# Shaping a Nanobody Against a Carrier Domain

A leucine ends the target chain, just past a helical methionine, and together they offer a hydrophobic patch beside several acidic side chains. The target is a carrier domain-containing protein from the unclassified Microgenomates group, and the binder is a nanobody. Every structure and outcome here is a computed prediction; no binding has been measured.

Target sequence: MDQQQKKTLYQLIVNTLGCNPGQLSQGTEFGADLNASPLEMERLVSLIEREFDIELSATKPGELMNIGQLVTDIEEAML

Starting nanobody: DVQLVESGGGLVQPGGSLRLSCAASESISGIRQLAWYRQGPGEQRELVAVINSKGFTAYADSVKGRFTISRDNAKNMVYLLMSNLRPEDTAVYYCNRKGGEPWGQGTQVTVSS

Predicted starting complex, target first:
């Protein structure tokens, strides 16, 4: 994932979860670090599917642990 | 269906660069995902790079950081810029819709000293 794609992804995360951009790294956990609710995670996955023009049907929003896992899932859905 | 014709292959030394082109017979603006594949001697064809309709890209691990896929919907062209080429990159390269058929003739890339 290039820098522009990461910037787009991080903007979606910040806007959907209401978190600080400075909190975001590969190891950042959606639950423990960002306090994301199940509904926020469902919305985030939906917005990612639209923005990246992909289907994340194998990704369960409530099972996403961290940003690194999400990046991997996005890249695999594109391939 | 759309016909895709590959070109730009050749013989190049290790560390060299090549730009492959893929010319479409029809508009590619409605094609969600376009891809480059390659097939080495005695190997199965493998996905190398993909680009979607919004210009977002993904790459096989073996080529990340060295190859760049792009698309020009106005010119009906798909490109693969290959840098820092290695002997392992020797293959016939194909352009297609992701998951599509039929395959074109491909373009041969040979990386050898």
């Amino acid at each position: 994932m290039d820098q522009q794609q990461k910037k787009t992804l991080y903007q979606l995360i910040v806007n959907t979860l209401g978190c600080n951009p400075g909190q975001l790294s590969q190891g950042t956990e959606f639950g423990a670090d960002l306090n994301a609710s199940p509904l926020e995670m469902e919305r985030l996955v939906s917005l990612i599917e639209r923005e990246f023009d992909i289907e994340l049907s194998a990704t369960k929003p409530g099972e996403l642990m961290n940003i690194g896992q999400l990046v991997t899932d996005i890249e695999e859905a594109m391939l | 269906d759309v016909q895709l014709v590959e070109s730009g292959g050749g013989l190049v030394q290790p560390g060299g660069s090549l730009r492959l082109s893929c010319a479409a017979s029809e508009s590619i603006s409605g094609i969600r995902q376009l891809a480059w594949y390659r097939q080495g001697p005695g190997e199965q064809r493998e996905l190398v790079a993909v680009i979607n309709s919004k210009g977002f890209t993904a790459y096989a691990d073996s080529v990340k950081g060295r190859f760049t896929i792009s698309r020009d919907n106005a010119k009906n062209m798909v490109y693969l810029l290959m840098s820092n080429l290695r002997p392992e990159d020797t293959a016939v390269y194909y352009c297609n819709r992701k998951g599509g058929e039929p395959w074109g003739q491909g373009t041969q890339v040979t990386v050898s000293s």

Numbering runs sequentially along each chain, not by an antibody scheme. Mutations always belong to the binder, and each candidate is built on and compared with the reference, the best design so far.

At the start, the binder's CDR2 loop lies against target Q5, T8, E51, F52, M78 and L79. R32 in CDR1 pairs with target D53, and K98 in CDR3 reaches the target's last two residues. From the framework, L47 rests on target L79 and K64 pairs with target E75.

## 1. Positions 57 and 59

Problem: Is T57->S/Y59->A harmful or helpful?

Solution: Helpful, the prediction says, and this becomes the reference. Both side chains shrink in CDR2. Position 57 gives up a backbone hydrogen bond to target Q5, while 59 only grazes target L79 before and after. Nearby, N52 gains packing on target M78 and A58 on target E75, though F56 leaves target E51. The loop may settle differently, but neither mutation can be credited alone.

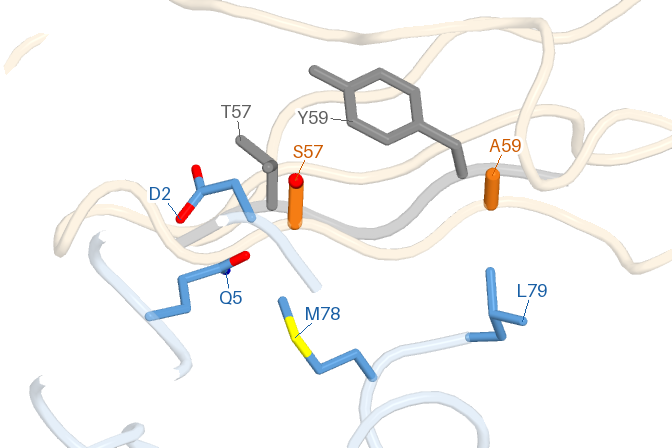
T57->S/Y59->A near target Q5, M78 and L79, with old side chains gray, new ones orange and target residues blue. Throughout, dashed lines are the polar contacts of just the one model drawn; some don't hold up in repeat predictions, and the text doesn't count them.

## 2. Position 56

Problem: Does F56->H reduce the binder's affinity for the target?

Solution: No, predicted affinity increases, and H56 joins the reference. Phenylalanine packs on target Q5, F52 and M78; histidine packs on Q5, T8, E51 and F52 and hydrogen-bonds to E51. A ring with polar nitrogens seems to suit this partly acidic surface. Binder K54 also gains a salt bridge to target E51. The new packing of N52 and A58 is lost, as is a hydrogen bond from R32 to the target D53 backbone.

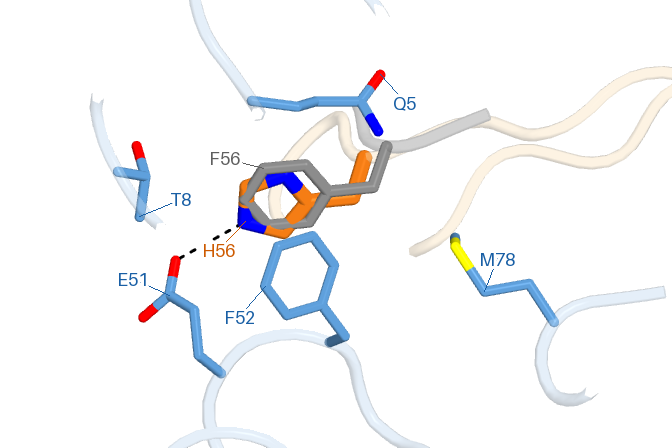
F56->H among target Q5, T8, E51, F52 and M78.

## 3. Position 98

Problem: What verdict would you give K98->V for binding the target?

Solution: Unfavourable; predicted binding drops sharply, with no reliable placement of the binder. K98 hydrogen-bonds to the backbone of target M78 and L79. Valine probably lacks both the reach and the positive tip that suit this chain end. The reference keeps lysine.

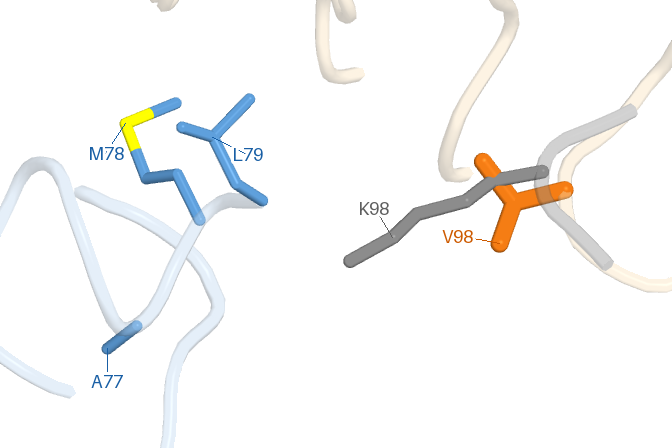
K98->V on the reference pose, beside target M78 and L79.

## 4. Position 54

Problem: Is K54->N harmful or helpful?

Solution: Very harmful, in the model, which finds no convincing complex. K54 in CDR2 packs on target E51 and forms a salt bridge with it. Shorter, neutral asparagine cannot make that charge pair, a likely reason for the fall. K54 stays.

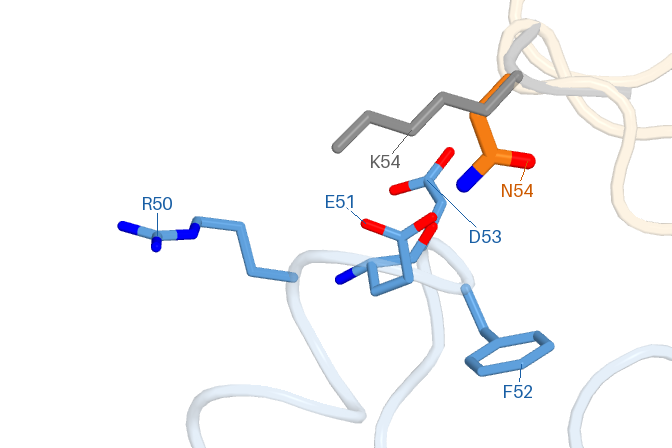
K54->N on the reference pose, near target E51 and D53.

## 5. Positions 32 and 98

Problem: Does R32->G/K98->Y reduce affinity for the target?

Solution: Yes, predicted affinity falls steeply and the pose becomes uncertain. Glycine removes the side chain that pairs with target D53, and tyrosine replaces the amine that bonds to the target's terminal backbone. Two positive charges leave an acidic site together, so their shares of the loss are unknown.

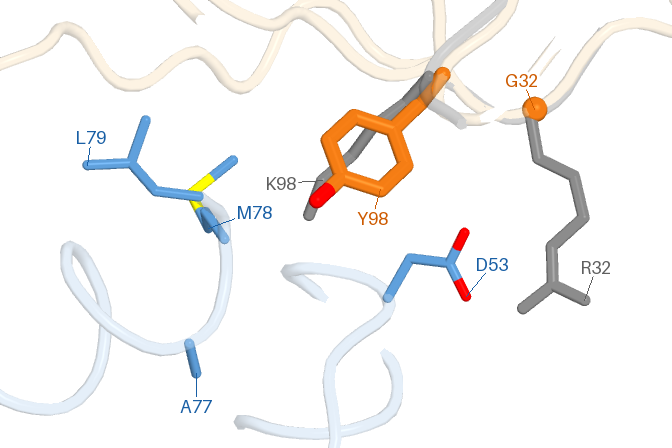
R32->G/K98->Y on the reference pose, with target D53, M78 and L79.

## 6. Positions 50 and 52

Problem: What verdict would you give V50->A/N52->Y?

Solution: Strongly unfavourable, by prediction, with no dependable pose. In CDR2, V50 packs on target M78 and N52 hydrogen-bonds to the backbone of target F52. Alanine offers less to pack with, and tyrosine may be too bulky; either could be responsible.

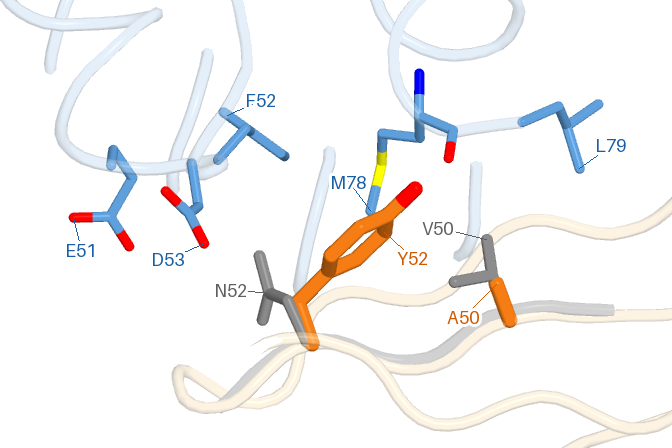
V50->A/N52->Y on the reference pose, near target F52, D53 and M78.

## 7. Positions 32, 56, 57 and 98

Problem: Is R32->Q/H56->N/S57->N/K98->V harmful or helpful?

Solution: Severely harmful, the model suggests, and no clear pose emerges. The amides are polar, but they replace the charge facing target D53, the ring against target E51 and F52, and a serine that in this reference hydrogen-bonds to target Q5. K98->V already causes a large drop alone, so we learn little about the other three.

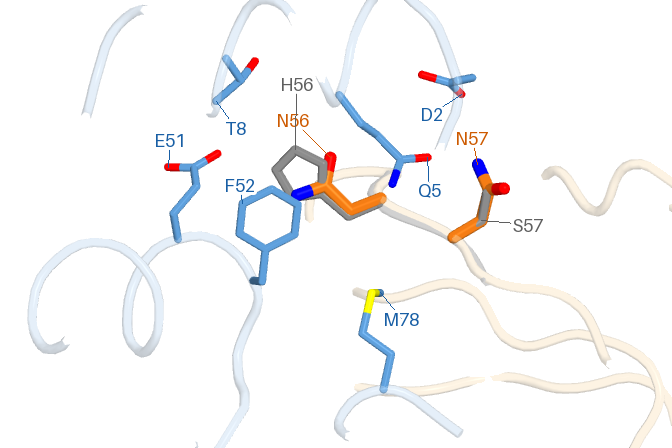
H56->N and S57->N on the reference pose, near target Q5, T8, E51 and F52.

## 8. Positions 33, 56, 57 and 59

Problem: Does Q33->G/H56->Y/S57->T/A59->Y reduce affinity?

Solution: Yes, computed affinity is much lower, and the binder has no assured position. Q33 in CDR1 only brushes target D53 and M78, and A59 only brushes target L79. Tyrosine at 56 may not reproduce histidine's hydrogen bond to target E51, but four simultaneous mutations leave the cause open.

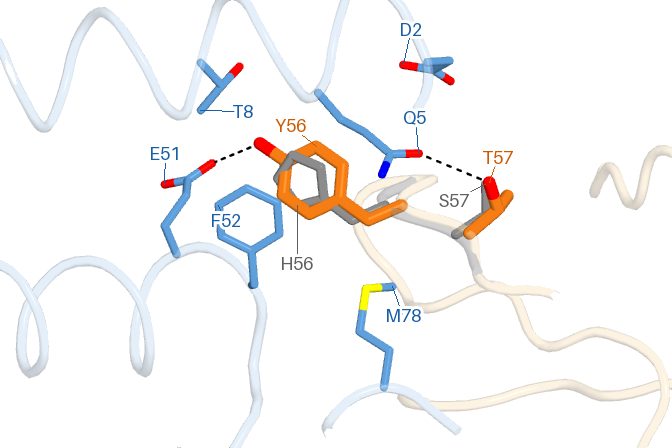
H56->Y and S57->T with target Q5, T8, E51 and F52.

## 9. Positions 52 and 57

Problem: What verdict would you give N52->K/S57->T?

Solution: Unfavourable; modelled binding declines heavily, leaving no trustworthy pose. Threonine keeps a hydroxyl near target Q5. Lysine is the more drastic change, putting a long, charged chain where asparagine meets the target F52 backbone. It may fit poorly despite the neighbouring acids, though it is not tested alone.

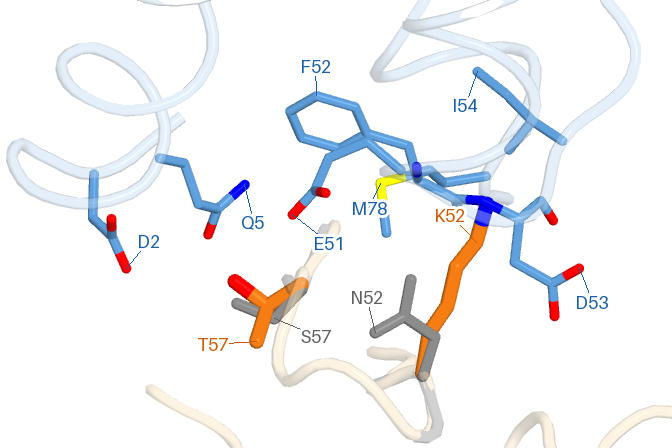
N52->K/S57->T on the reference pose, near target Q5, F52 and D53.

## 10. Position 57

Problem: Is S57->L harmful or helpful?

Solution: Markedly harmful, as predicted, with the docking left unresolved. S57 hydrogen-bonds to target Q5 through both backbone and side chain. Leucine has no hydroxyl and adds bulk, which suggests this spot needs something small and polar. The reference stands.

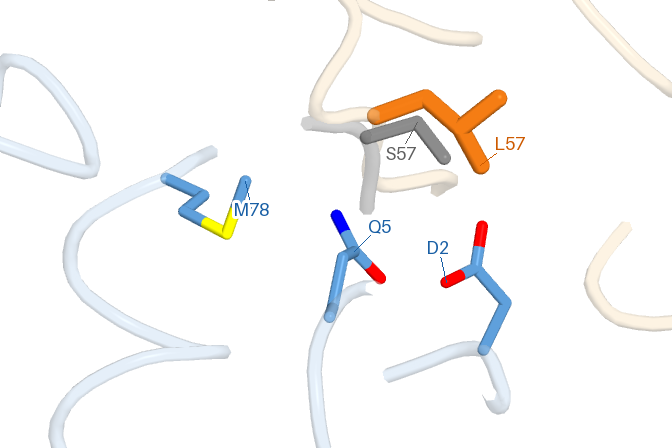
S57->L beside target D2, Q5 and M78.

## 11. Positions 52, 57, 99 and 100

Problem: Does N52->I/S57->T/G99->D/G100->S reduce affinity?

Solution: No, predicted affinity rises, and all four mutations enter the reference. I52 trades the hydrogen bond to the target F52 backbone for packing on target F52 and D53, plausibly a good use of a compact hydrophobic side chain. T57 keeps both hydrogen bonds to target Q5. Positions 99 and 100 in CDR3 make no lasting target contact before or after.

Elsewhere, Q33 gains hydrogen bonding to target D53, while V50 loses its packing on target M78 and K98 its bond to that residue's backbone. The gain belongs to the set as a whole.

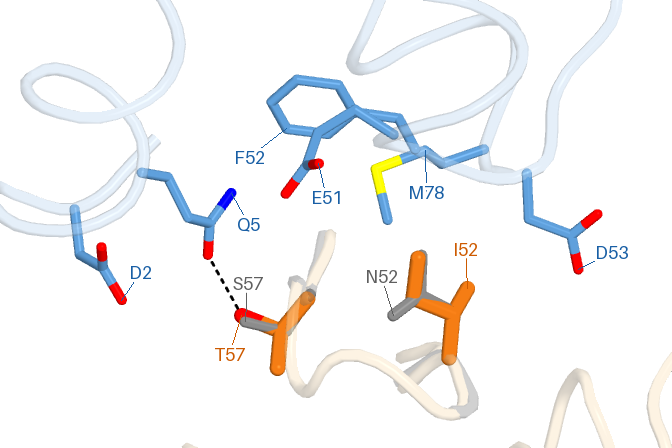
N52->I and S57->T with target Q5, F52 and D53.

## 12. Positions 32 and 56

Problem: What verdict would you give R32->N/H56->G?

Solution: Unfavourable; expected binding plunges, and no firm pose remains. Asparagine cannot form the salt bridge with target D53. Glycine removes the ring that covers target Q5, T8, E51 and F52, and may loosen the loop too. Both losses could matter.

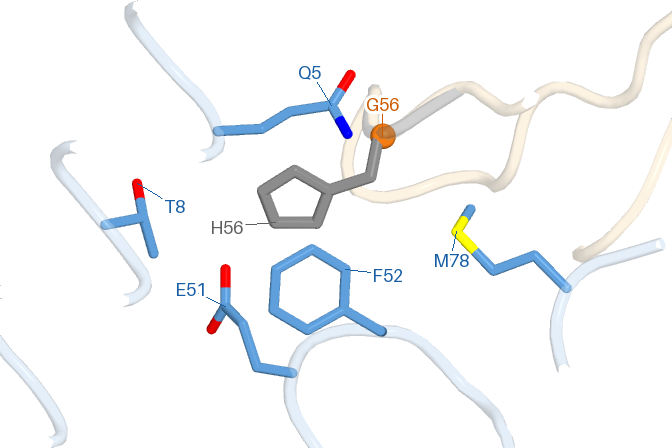
H56->G on the reference pose, near target Q5, T8, E51 and F52.

## 13. Positions 54, 57, 58 and 98

Problem: Is K54->R/T57->S/A58->D/K98->F harmful or helpful?

Solution: Very harmful, according to the model, which cannot place the binder with confidence. Arginine keeps the charge facing target E51, and serine keeps the hydroxyl facing target Q5. The likelier suspects are aspartate, charged where A58 packs on target M78 and L79, and phenylalanine, which replaces the lysine now resting on target L79.

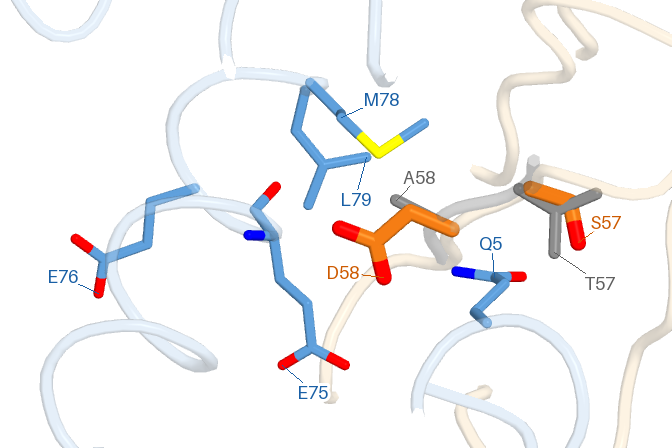
A58->D and T57->S on the reference pose, near target Q5, E75, M78 and L79.

## 14. Positions 52, 54, 56 and 98

Problem: Does I52->M/K54->G/H56->Y/K98->I reduce affinity?

Solution: Yes, the prediction is far weaker binding, without a settled pose. Both binder partners of target E51, K54 and H56, are replaced at once. The side chains packing on target F52 and L79 also change shape, so no single mutation can be blamed.

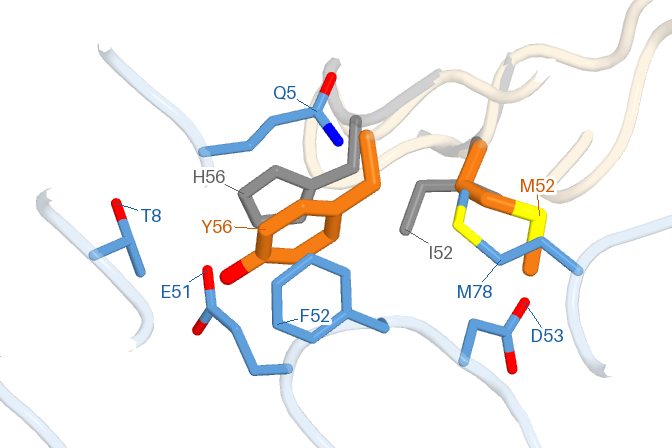
H56->Y and I52->M on the reference pose, near target E51, F52 and D53.

## 15. Positions 50, 52, 57 and 98

Problem: What verdict would you give V50->T/I52->G/T57->M/K98->V?

Solution: Strongly unfavourable; computed binding goes down and the arrangement is in doubt. V50 now only skims target M78 and L79. Glycine, however, removes the packing on target F52 and D53, methionine lacks a hydroxyl for target Q5, and valine repeats a mutation that fares badly alone.

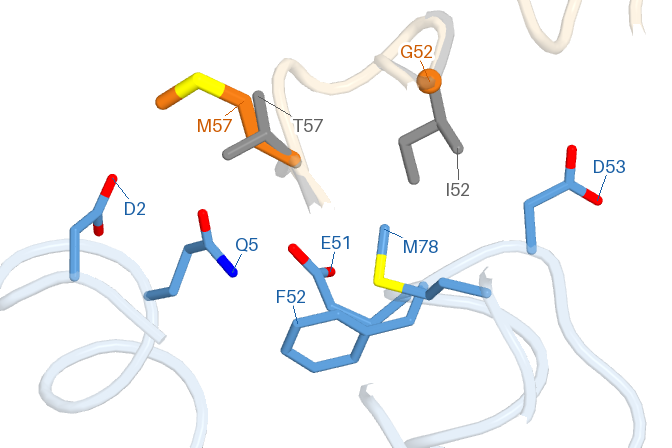
T57->M and I52->G on the reference pose, near target Q5, F52 and D53.

## 16. Positions 54, 58, 59 and 98

Problem: Is K54->Y/A58->V/A59->F/K98->Y harmful or helpful?

Solution: Harmful by a wide predicted margin, with no credible complex. Aromatic rings replace the lysines at target E51 and L79, and both alanines near target L79 grow. Lost charge, crowding or both may outweigh the added hydrophobic surface.

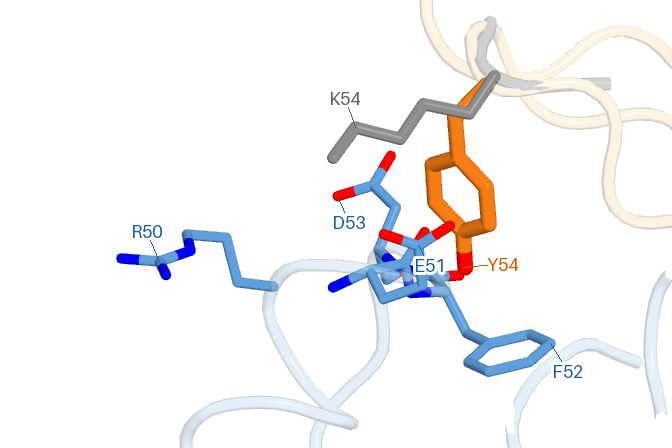
K54->Y on the reference pose, beside target R50, E51 and D53.

## 17. Positions 50, 54, 59 and 98

Problem: Does V50->Y/K54->W/A59->V/K98->L reduce affinity?

Solution: Yes, modelled affinity decreases greatly, and the binder finds no definite seat. Tryptophan cannot form a salt bridge with target E51. The other three mutations add bulk or remove charge around target M78 and L79. Again both lysines go, and the effects cannot be separated.

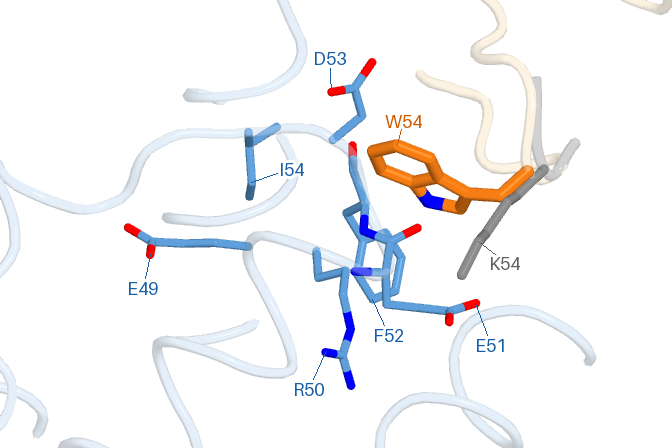
K54->W on the reference pose, near target R50, E51 and F52.

## 18. Position 33

Problem: What verdict would you give Q33->Y?

Solution: Unfavourable; predicted binding falls a long way, with no secure pose. In this reference Q33 hydrogen-bonds to both the backbone and the side chain of target D53. Tyrosine can hydrogen-bond too, but its large, rigid ring probably cannot match that geometry. Glutamine stays.

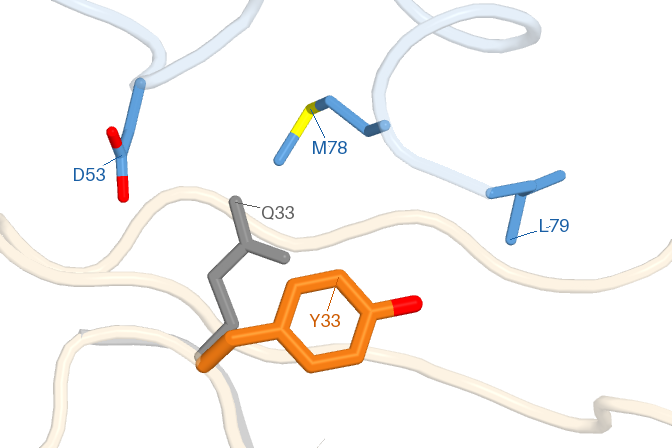
Q33->Y on the reference pose, with target D53, M78 and L79.

## 19. Positions 52, 54, 56 and 59

Problem: Is I52->N/K54->R/H56->R/A59->Y harmful or helpful?

Solution: Decidedly harmful, the model indicates, and the pose is unreliable. Positions 52 and 59 revert to their starting residues, giving up isoleucine's packing on target F52 and D53. Two arginines could in principle pair with target E51, so positive charge alone seems insufficient, though the responsible mutation is unknown.

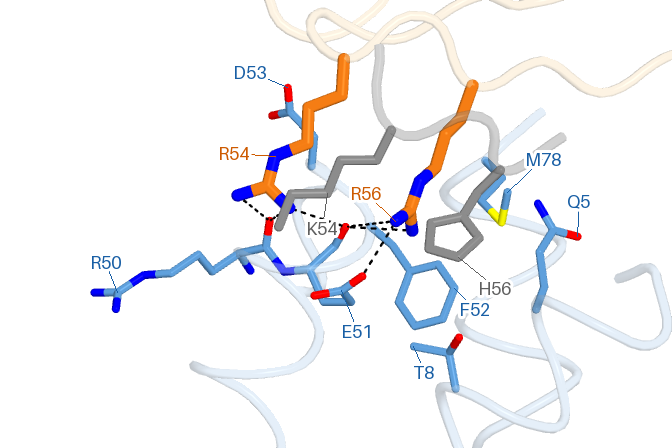
H56->R and K54->R with target Q5, T8, E51 and F52.

## What the target wants

The best design is candidate 11, predicted to bind far better than the start, with a moderately confident interface. It carries N52->I/F56->H/Y59->A/G99->D/G100->S, and position 57 is threonine again.

Final nanobody: DVQLVESGGGLVQPGGSLRLSCAASESISGIRQLAWYRQGPGEQRELVAVIISKGHTAAADSVKGRFTISRDNAKNMVYLLMSNLRPEDTAVYYCNRKDSEPWGQGTQVTVSS

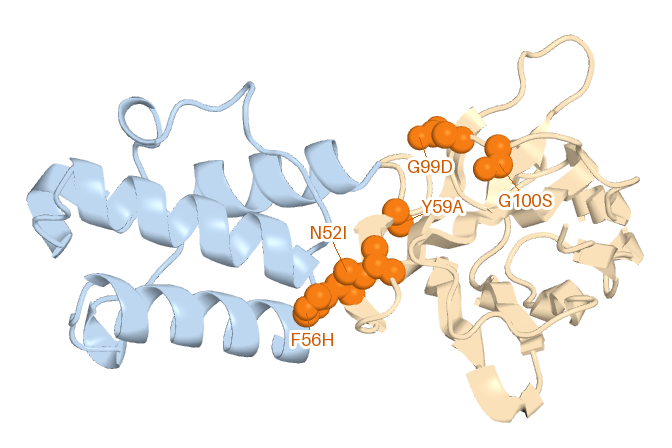
The whole final complex, target pale blue and binder pale orange, with side chains that differ from the start as orange spheres.

The predictions favour well-placed charged and polar partners for the target's acids: K54 and H56 at target E51, R32 and Q33 at target D53, and K64 at target E75. They favour a small hydroxyl side chain at 57 for target Q5 and lysine at 98 by the target's chain end. Modest hydrophobic residues complete the fit, with I52 on target F52 and D53, A58 on target M78 and L79, and L47 on target L79.

Single mutations give the firmest evidence, supporting histidine over phenylalanine at 56 and keeping Q33, K54, K98 and a hydroxyl at 57. The other preferences rest on contacts and combined changes. On these predictions, avoid removing either of those lysines, putting bulky side chains at 33 or 57, or trading this site's polar contacts for hydrophobic bulk.